The target was Protein NrdI.

Target sequence: MALATAVTTPTGARSPAGDDARTTGSHLIYFSSTSENTARFIRKLGIDAARIPLHAREPALVATEPYVLVLPTYGGTGGEGSVPKQVIRFLNDPRNRQQLRGVIGAGNTNFGDNYCMAGDIIAAKCQVPHLHRFELMGTPEDVSRVQQGLEEFWTRLSQTQK

Starting binder sequence: MDFLKEKIKEYVKDNFRNFLIFNGKLSEKHYKLMMKPFKLQAKRYGISEEELKKIVKEVLKEQ

The predicted pose of the binder on its target:
Amino acid sequence: MALATAVTTPTGARSPAGDDARTTGSHLIYFSSTSENTARFIRKLGIDAARIPLHAREPALVATEPYVLVLPTYGGTGGEGSVPKQVIRFLNDPRNRQQLRGVIGAGNTNFGDNYCMAGDIIAAKCQVPHLHRFELMGTPEDVSRVQQGLEEFWTRLSQTQK
Amino acid sequence: MDFLKEKIKEYVKDNFRNFLIFNGKLSEKHYKLMMKPFKLQAKRYGISEEELKKIVKEVLKEQ
């Protein structure tokens, strides 16, 4: 009957960001712009996945399990700003960076030498492999290769982790 | 410096291994694309592109 004292702060407004953080145990995390190309690819995979918030006012996402990140490349032909700011913000949280195991780049060949550059940047900075590259929303072959590749990737990592 | 060269060599090995899992084989186009994160990492470590190319060739011979 004496349970009320532990909740003496329920009348307060929600704390900024931290109290509203959303966790995910998904092994696949992605960012997709308003074009939804990357999100369409993710839906075709049929794998449990979590989306990085598009807007800063949404609750921050925190990974609790190892994951692969799927991300598009921004910044046009110049390459500047290639990594979406939402991805930068996500990976600046050490809880998220510690769990990253690989990246998959969603690109546009119209970027020329900057094709999938965001994936290259993150792969190098975080010292993880750039596993696969696909254009726009991907082909059926891209879907098949990523589905099978992720299964083998996690199997291999579970066998070498001790 | 030998420590950093060994670190990038292991990174290169890991990337090629995982690439083959996802993509089946390595074409000339794939080689050029994979060199990009390697060059970024080499630059971070102060390793020249010439030395990076030697490391990559060594890894490919070991495959």
């Amino acid at each position: 009957m004496a349970l009320a004292t532990a909740v003496t702060t329920p009348t307060g407004a929600r704390s900024p960001a931290g109290d509203d953080a959303r966790t995910t145990g998904s092994h696949l995390i992605y960012f997709s712009s308003t074009s939804e190309n990357t999100a369409r690819f993710i839906r075709k995979l049929g794998i449990d996945a979590a989306r990085i918030p598009l807007h800063a006012r949404e609750p921050a996402l925190v990974a609790t399990e190892p994951y692969v990140l799927v991300l598009p490349t921004y910044g046009g032909t110049g390459g500047e700003g290639s990594v979406p700011k939402q991805v930068i913000r996500f990976l600046n949280d050490p809880r998220n960076r510690q769990q990253l195991r690989g990246v998959i780049g969603a690109g546009n060949t119209n970027f020329g030498d900057n094709y999938c550059m965001a994936g290259d940047i993150i792969a190098a900075k975080c010292q993880v492999p750039h596993l696969h590259r696909f254009e726009l929303m991907g082909t059926p072959e891209d879907v098949s290769r990523v589905q099978q590749g992720l299964e083998e990737f996690w199997t291999r990592l579970s066998q070498t982790q001790k | 410096m030998d420590f950093l060269k060994e670190k990038i060599k292991e990174y290169v090995k890991d990337n090629f291994r995982n690439f083959l899992i996802f993509n089946g084989k390595l074409s000339e186009k794939h080689y050029k694309l994979m060199m990009k994160p390697f060059k970024l990492q080499a630059k971070r470590y102060g390793i020249s592109e010439e030395e990076l190319k030697k490391i990559v060739k060594e890894v490919l011979k070991e495959q």

All structures and binding effects described here were computed, not measured.

The first mutant was K36R+Q41L, in the binder's second helix. Lys36 had hydrogen-bonded to the target's Asp113 backbone and rested against Asp120, while Gln41 only grazed the target's Ala124 and Gln127. Predicted binding was greatly reduced. Arg36 kept only the backbone bond, Leu41 found no stable partner, and the first helix lost contacts too, suggesting a shifted fit.

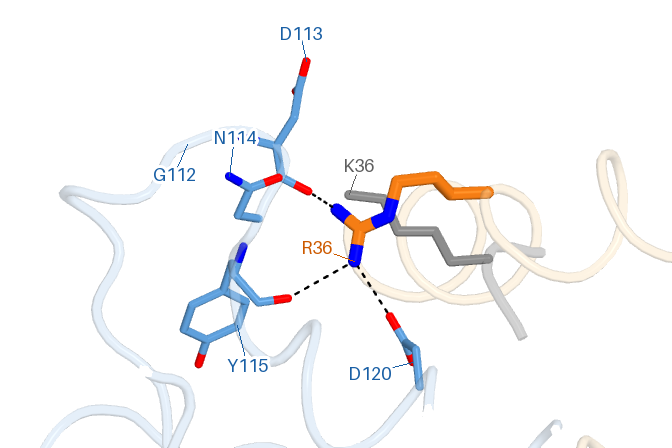
K36R near target Asp113, Tyr115 and Asp120, with the old side chain gray, the new one orange and target residues blue. In every panel, a dashed line is a polar contact in that particular model; some don't hold up in repeat predictions, and the text doesn't count them.

Next, K36R alone replaced that lysine beside the target's Asp113 and Asp120. It was expected to enhance affinity and became the current lead. Arg36 bonded to the backbones of Asp113 and Tyr115, lay against Met117 and formed a salt bridge with Asp120. Its broad guanidinium group, able to donate several hydrogen bonds, probably outweighed repulsion from the target's nearby Arg133, although the previous mutant showed that this arrangement was not assured.

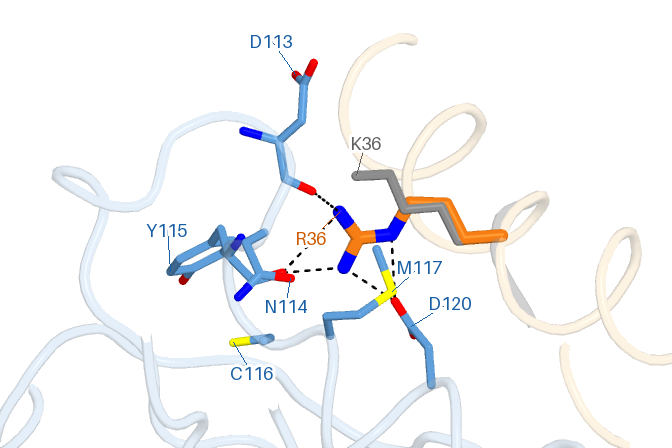
K36R with target Asp113, Tyr115, Met117 and Asp120.

D14L+N15Q altered the first helix, where Asp14 brushed the target's Pro129 and Asn15 rested on it while bonding to the His130 backbone. The mutant ranked lower. Both new residues touched Pro129, and Gln15 retained the bond. Losses elsewhere, including binder Leu33's contact with target Tyr115, may have mattered more.

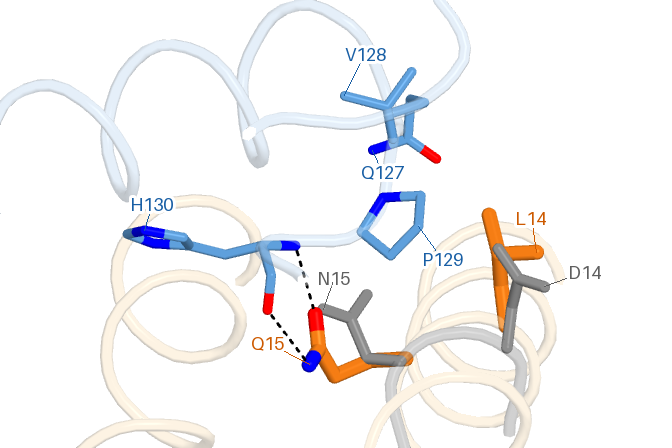
D14L+N15Q beside target Pro129 and His130.

In K7I+R44K, the outgoing Lys7 had skimmed the target's Gln127, and Arg44 had bonded to its Ala124 backbone. The pair was predicted to be very damaging. Neither replacement held a contact, and binder residues 21, 33 and 36 each lost one. Lysine may have been a poor substitute for arginine's backbone bond, but neither mutation was tested alone.

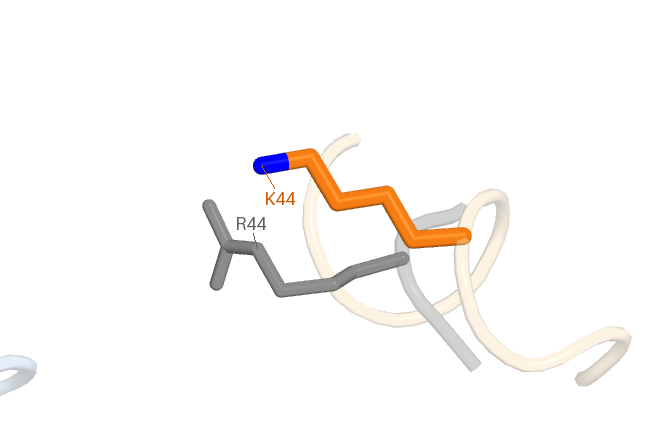
R44K, with the earlier binder overlaid on the new pose and no target residue near enough to draw.

L33E+Y45L changed two second-helix residues. Leu33 had lain against the target's Tyr115 and Arg133, bonding to the latter through its backbone, and Tyr45 had hydrogen-bonded to the target's Gln127. This was expected to reduce affinity. Glu33 gained a salt bridge with Arg133 but left Tyr115, while Leu45 and binder Arg44 lost their hold. The new charge pair apparently could not cover these losses.

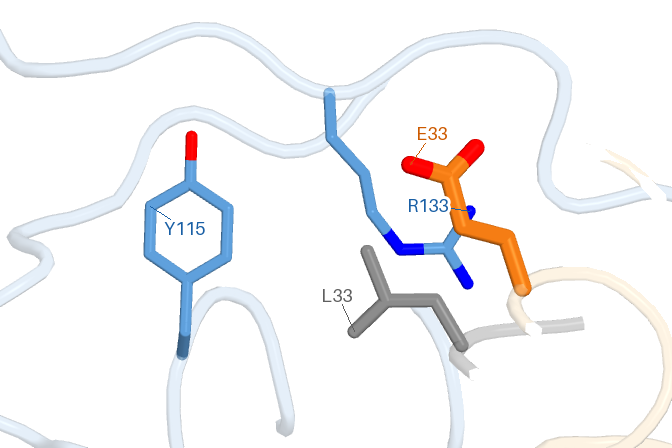
L33E with target Tyr115 and Arg133.

L33E was then tried alone, again replacing the leucine against target Tyr115 and Arg133. It was predicted to be harmful. Glu33 merely rested on Arg133, without a salt bridge or backbone bond. A carboxylate probably suited the tyrosine ring less well than a nonpolar side chain did.

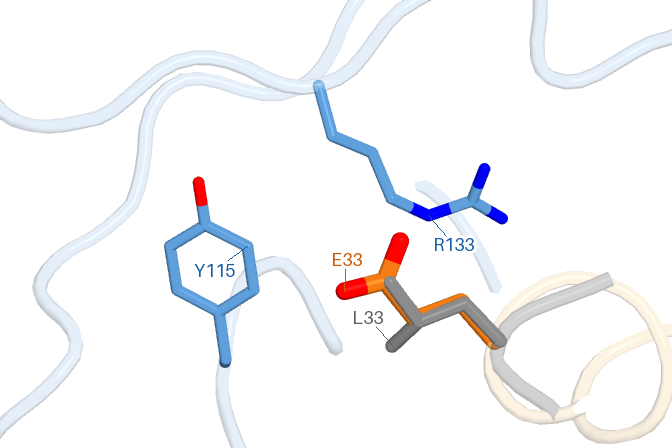
L33E on its own, beside target Tyr115 and Arg133.

K7E reversed the charge of a first-helix residue that scarcely reached the target's Gln127. Predicted binding was essentially unchanged, and the current lead stayed. Glu7 had no lasting contact, suggesting a peripheral position and pointing to R44K as the likelier problem in K7I+R44K.

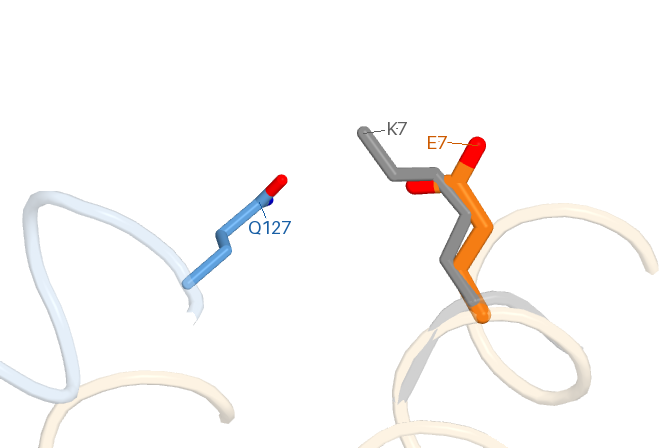
K7E near target Gln127.

R17T+Q41L involved both helices. Arg17 had pressed against the target's likewise positive Arg156, and Gln41 lightly touched its Ala124 and Gln127. The mutant ranked higher and became the current lead, carrying K36R with it. Thr17 hardly reached Arg156, plausibly relieving repulsion, and Leu41 settled against Gln127. Neither could be credited separately. Since K36R+Q41L had fared badly with Arg17 present, the surrounding sequence seemed to matter.

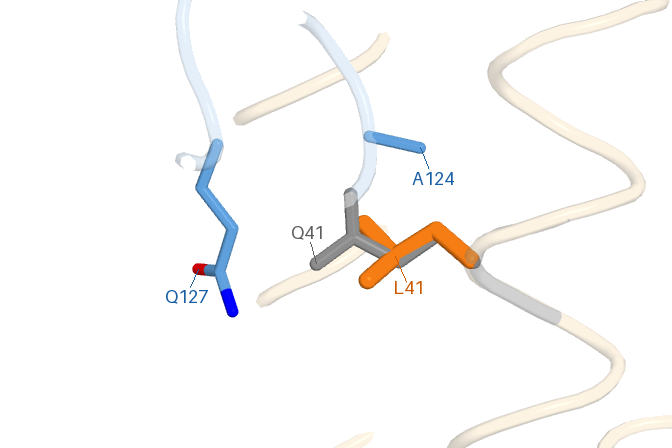
Q41L with target Ala124 and Gln127.

F22Y+L33M changed Phe22, nestled among the target's Leu131, His132, Val146, Gly149, Leu150 and Phe153, along with Leu33 on target Tyr115 and Arg133. The combination was predicted to be severely damaging. No reliable pose emerged, so new contacts could not be read. Burying a hydroxyl in that largely nonpolar pocket could have been costly, though Met33 may have contributed.

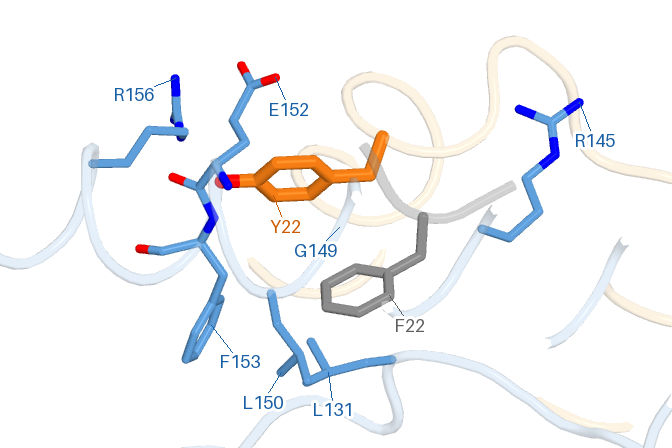
F22Y overlaid on the earlier design's pose, among target Leu131, Gly149, Leu150 and Phe153.

With N18G+L33Y, the residues replaced were Asn18, which touched the target's Pro129, Leu131 and Phe153, and again Leu33 on Tyr115 and Arg133. These mutations were predicted to be tolerated, without displacing the current lead. Gly18 only grazed Leu131, whereas Tyr33 kept both partners and added a backbone bond to Arg133. Either both changes were mild, or a gain offset a loss.

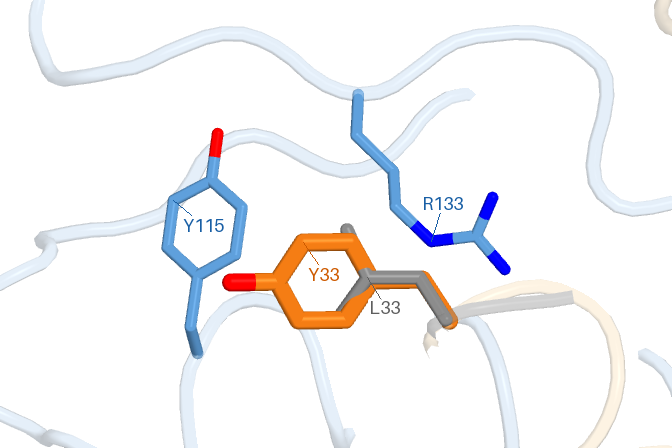
L33Y beside target Tyr115 and Arg133.

L33V+M34E paired another replacement of Leu33, the partner of target Tyr115 and Arg133, with one of Met34, which just reached Arg133. The mutant ranked far lower. Val33 lost Tyr115, and Glu34 remained marginal, forming no salt bridge. Valine's short reach and weaker helix preference were possible causes, but Glu34 could not be excluded.

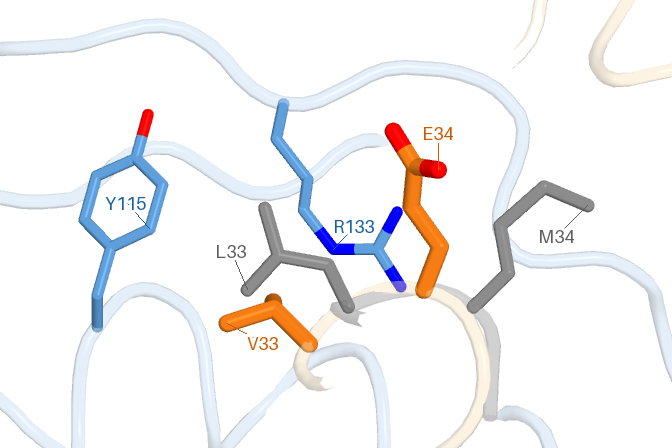
L33V+M34E near target Tyr115 and Arg133.

N15L replaced the asparagine that rested on the target's Pro129 and bonded to its His130 backbone. It was expected to reduce affinity sharply. Leu15 still touched Pro129 but had no polar group for the bond, and new contacts elsewhere did not compensate. The amide probably served to satisfy an exposed piece of target backbone.

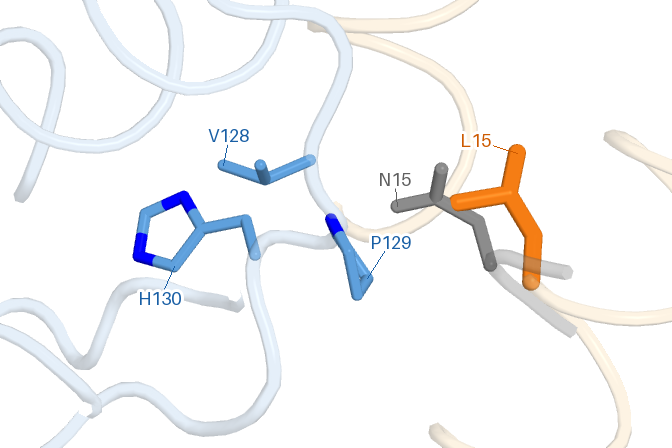
N15L with target Val128, Pro129 and His130.

Y11F+Y45L concerned two tyrosines. Tyr11 had bonded to the target's Ala123 and Val128 backbones while lying against Gln127 and Val128, and Tyr45 had bonded to Gln127. The pair was predicted to be harmless, and the current lead remained. Phe11 nestled against Ala123, Gln127 and Val128, while Leu45 lost contact. Ring packing apparently sufficed without those hydrogen bonds.

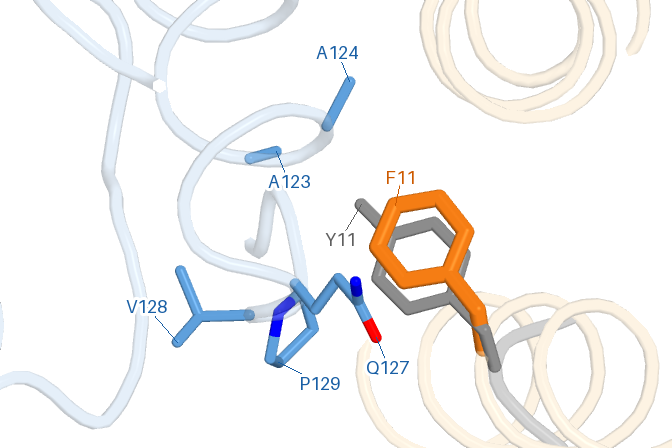
Y11F with target Ala123, Gln127 and Val128.

D14E+N18S lengthened Asp14, at the edge of the target's Pro129, and shortened Asn18, which contacted its Pro129, Leu131 and Phe153. Predicted binding stayed about level, so neither mutation was kept. Glu14 rested on Pro129 and formed a salt bridge with target Arg156, while Ser18 lost Leu131. The effects may have cancelled, or the bridge may have been worth little.

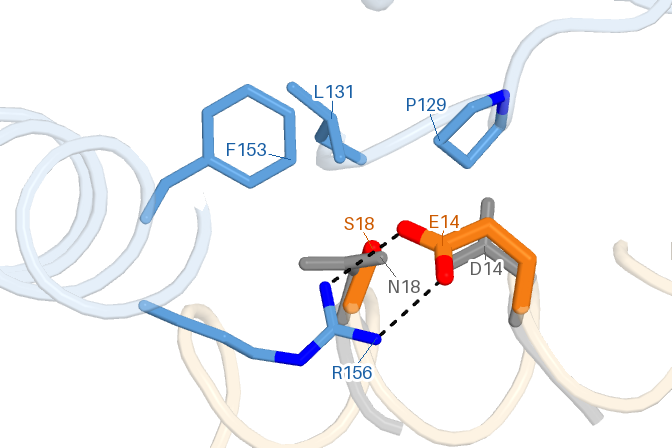
D14E+N18S beside target Pro129, Leu131, Phe153 and Arg156.

K25P changed a binder loop residue with no persistent target contact. The mutant ranked about equally and was not carried forward. Pro25 also stayed clear of the target, and the loop presumably accommodated its rigid backbone.

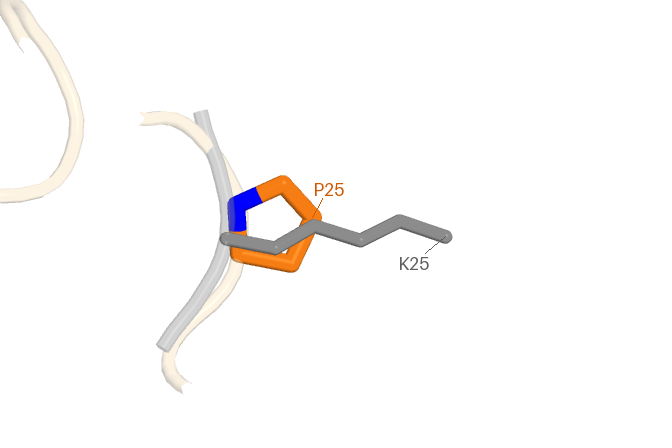
K25P, with no target residue close enough to be shown.

K7H+L41E changed two residues near the target's Gln127, which Lys7 brushed and Leu41 lay against. Predicted binding was reduced. His7 and Glu41 both hydrogen-bonded to Gln127, but these bonds may not have repaid the loss of leucine's nonpolar contact and the cost of displacing water.

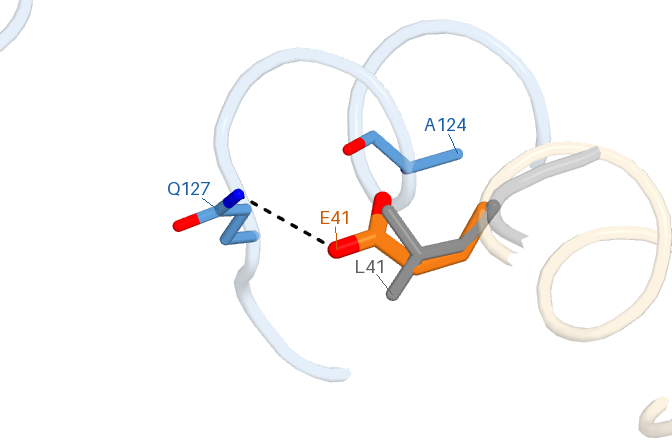
K7H+L41E, showing L41E near target Ala124 and Gln127.

The best design overall was therefore R17T+K36R+Q41L, which ranked above the start and had a confidently predicted interface.

Final binder sequence: MDFLKEKIKEYVKDNFTNFLIFNGKLSEKHYKLMMRPFKLLAKRYGISEEELKKIVKEVLKEQ

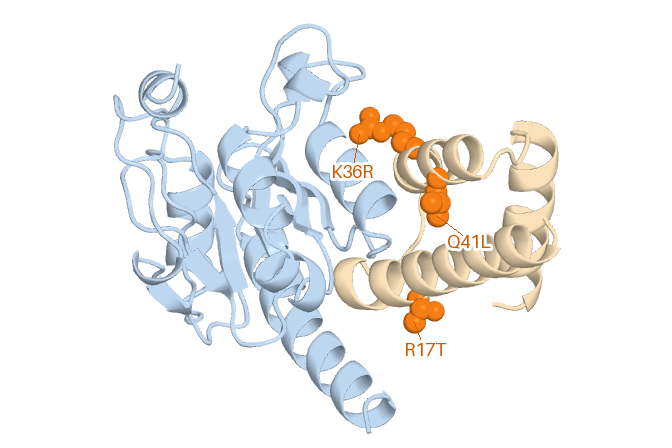
The final complex, with the target pale blue, the binder pale orange and the side chains changed from the start as orange spheres.

On the first helix, the predictions favored Phe22 in the target's nonpolar pocket around Leu131 and Phe153, and Asn15 bonding to the His130 backbone. Ile21 and Asn23 flanked Phe22 throughout but were never mutated. Position 11 accepted either tyrosine or phenylalanine, and small, neutral Thr17 appeared to suit the neighborhood of target Arg156.

On the second helix, they favored Arg36 for the target's Asp120 and nearby backbone, leucine or possibly tyrosine at 33 to cover Tyr115 and Arg133, and probably Arg44 for the Ala124 backbone. Pro37 and Leu40, also unmutated, covered the surface around Asp120. Leu41 fitted against Gln127 when accompanied by Thr17. Positions 7, 18, 25 and 45 looked more permissive.

The clearest things to avoid were leucine at 15 and glutamate at 33. Tyr22, Val33, Lys44 and Glu41 were suspect, though each was seen only alongside another mutation. Overall, the predictions favored preserving nonpolar packing and key bonds to the target's backbone, while an extra salt bridge or hydrogen bond did not guarantee a gain.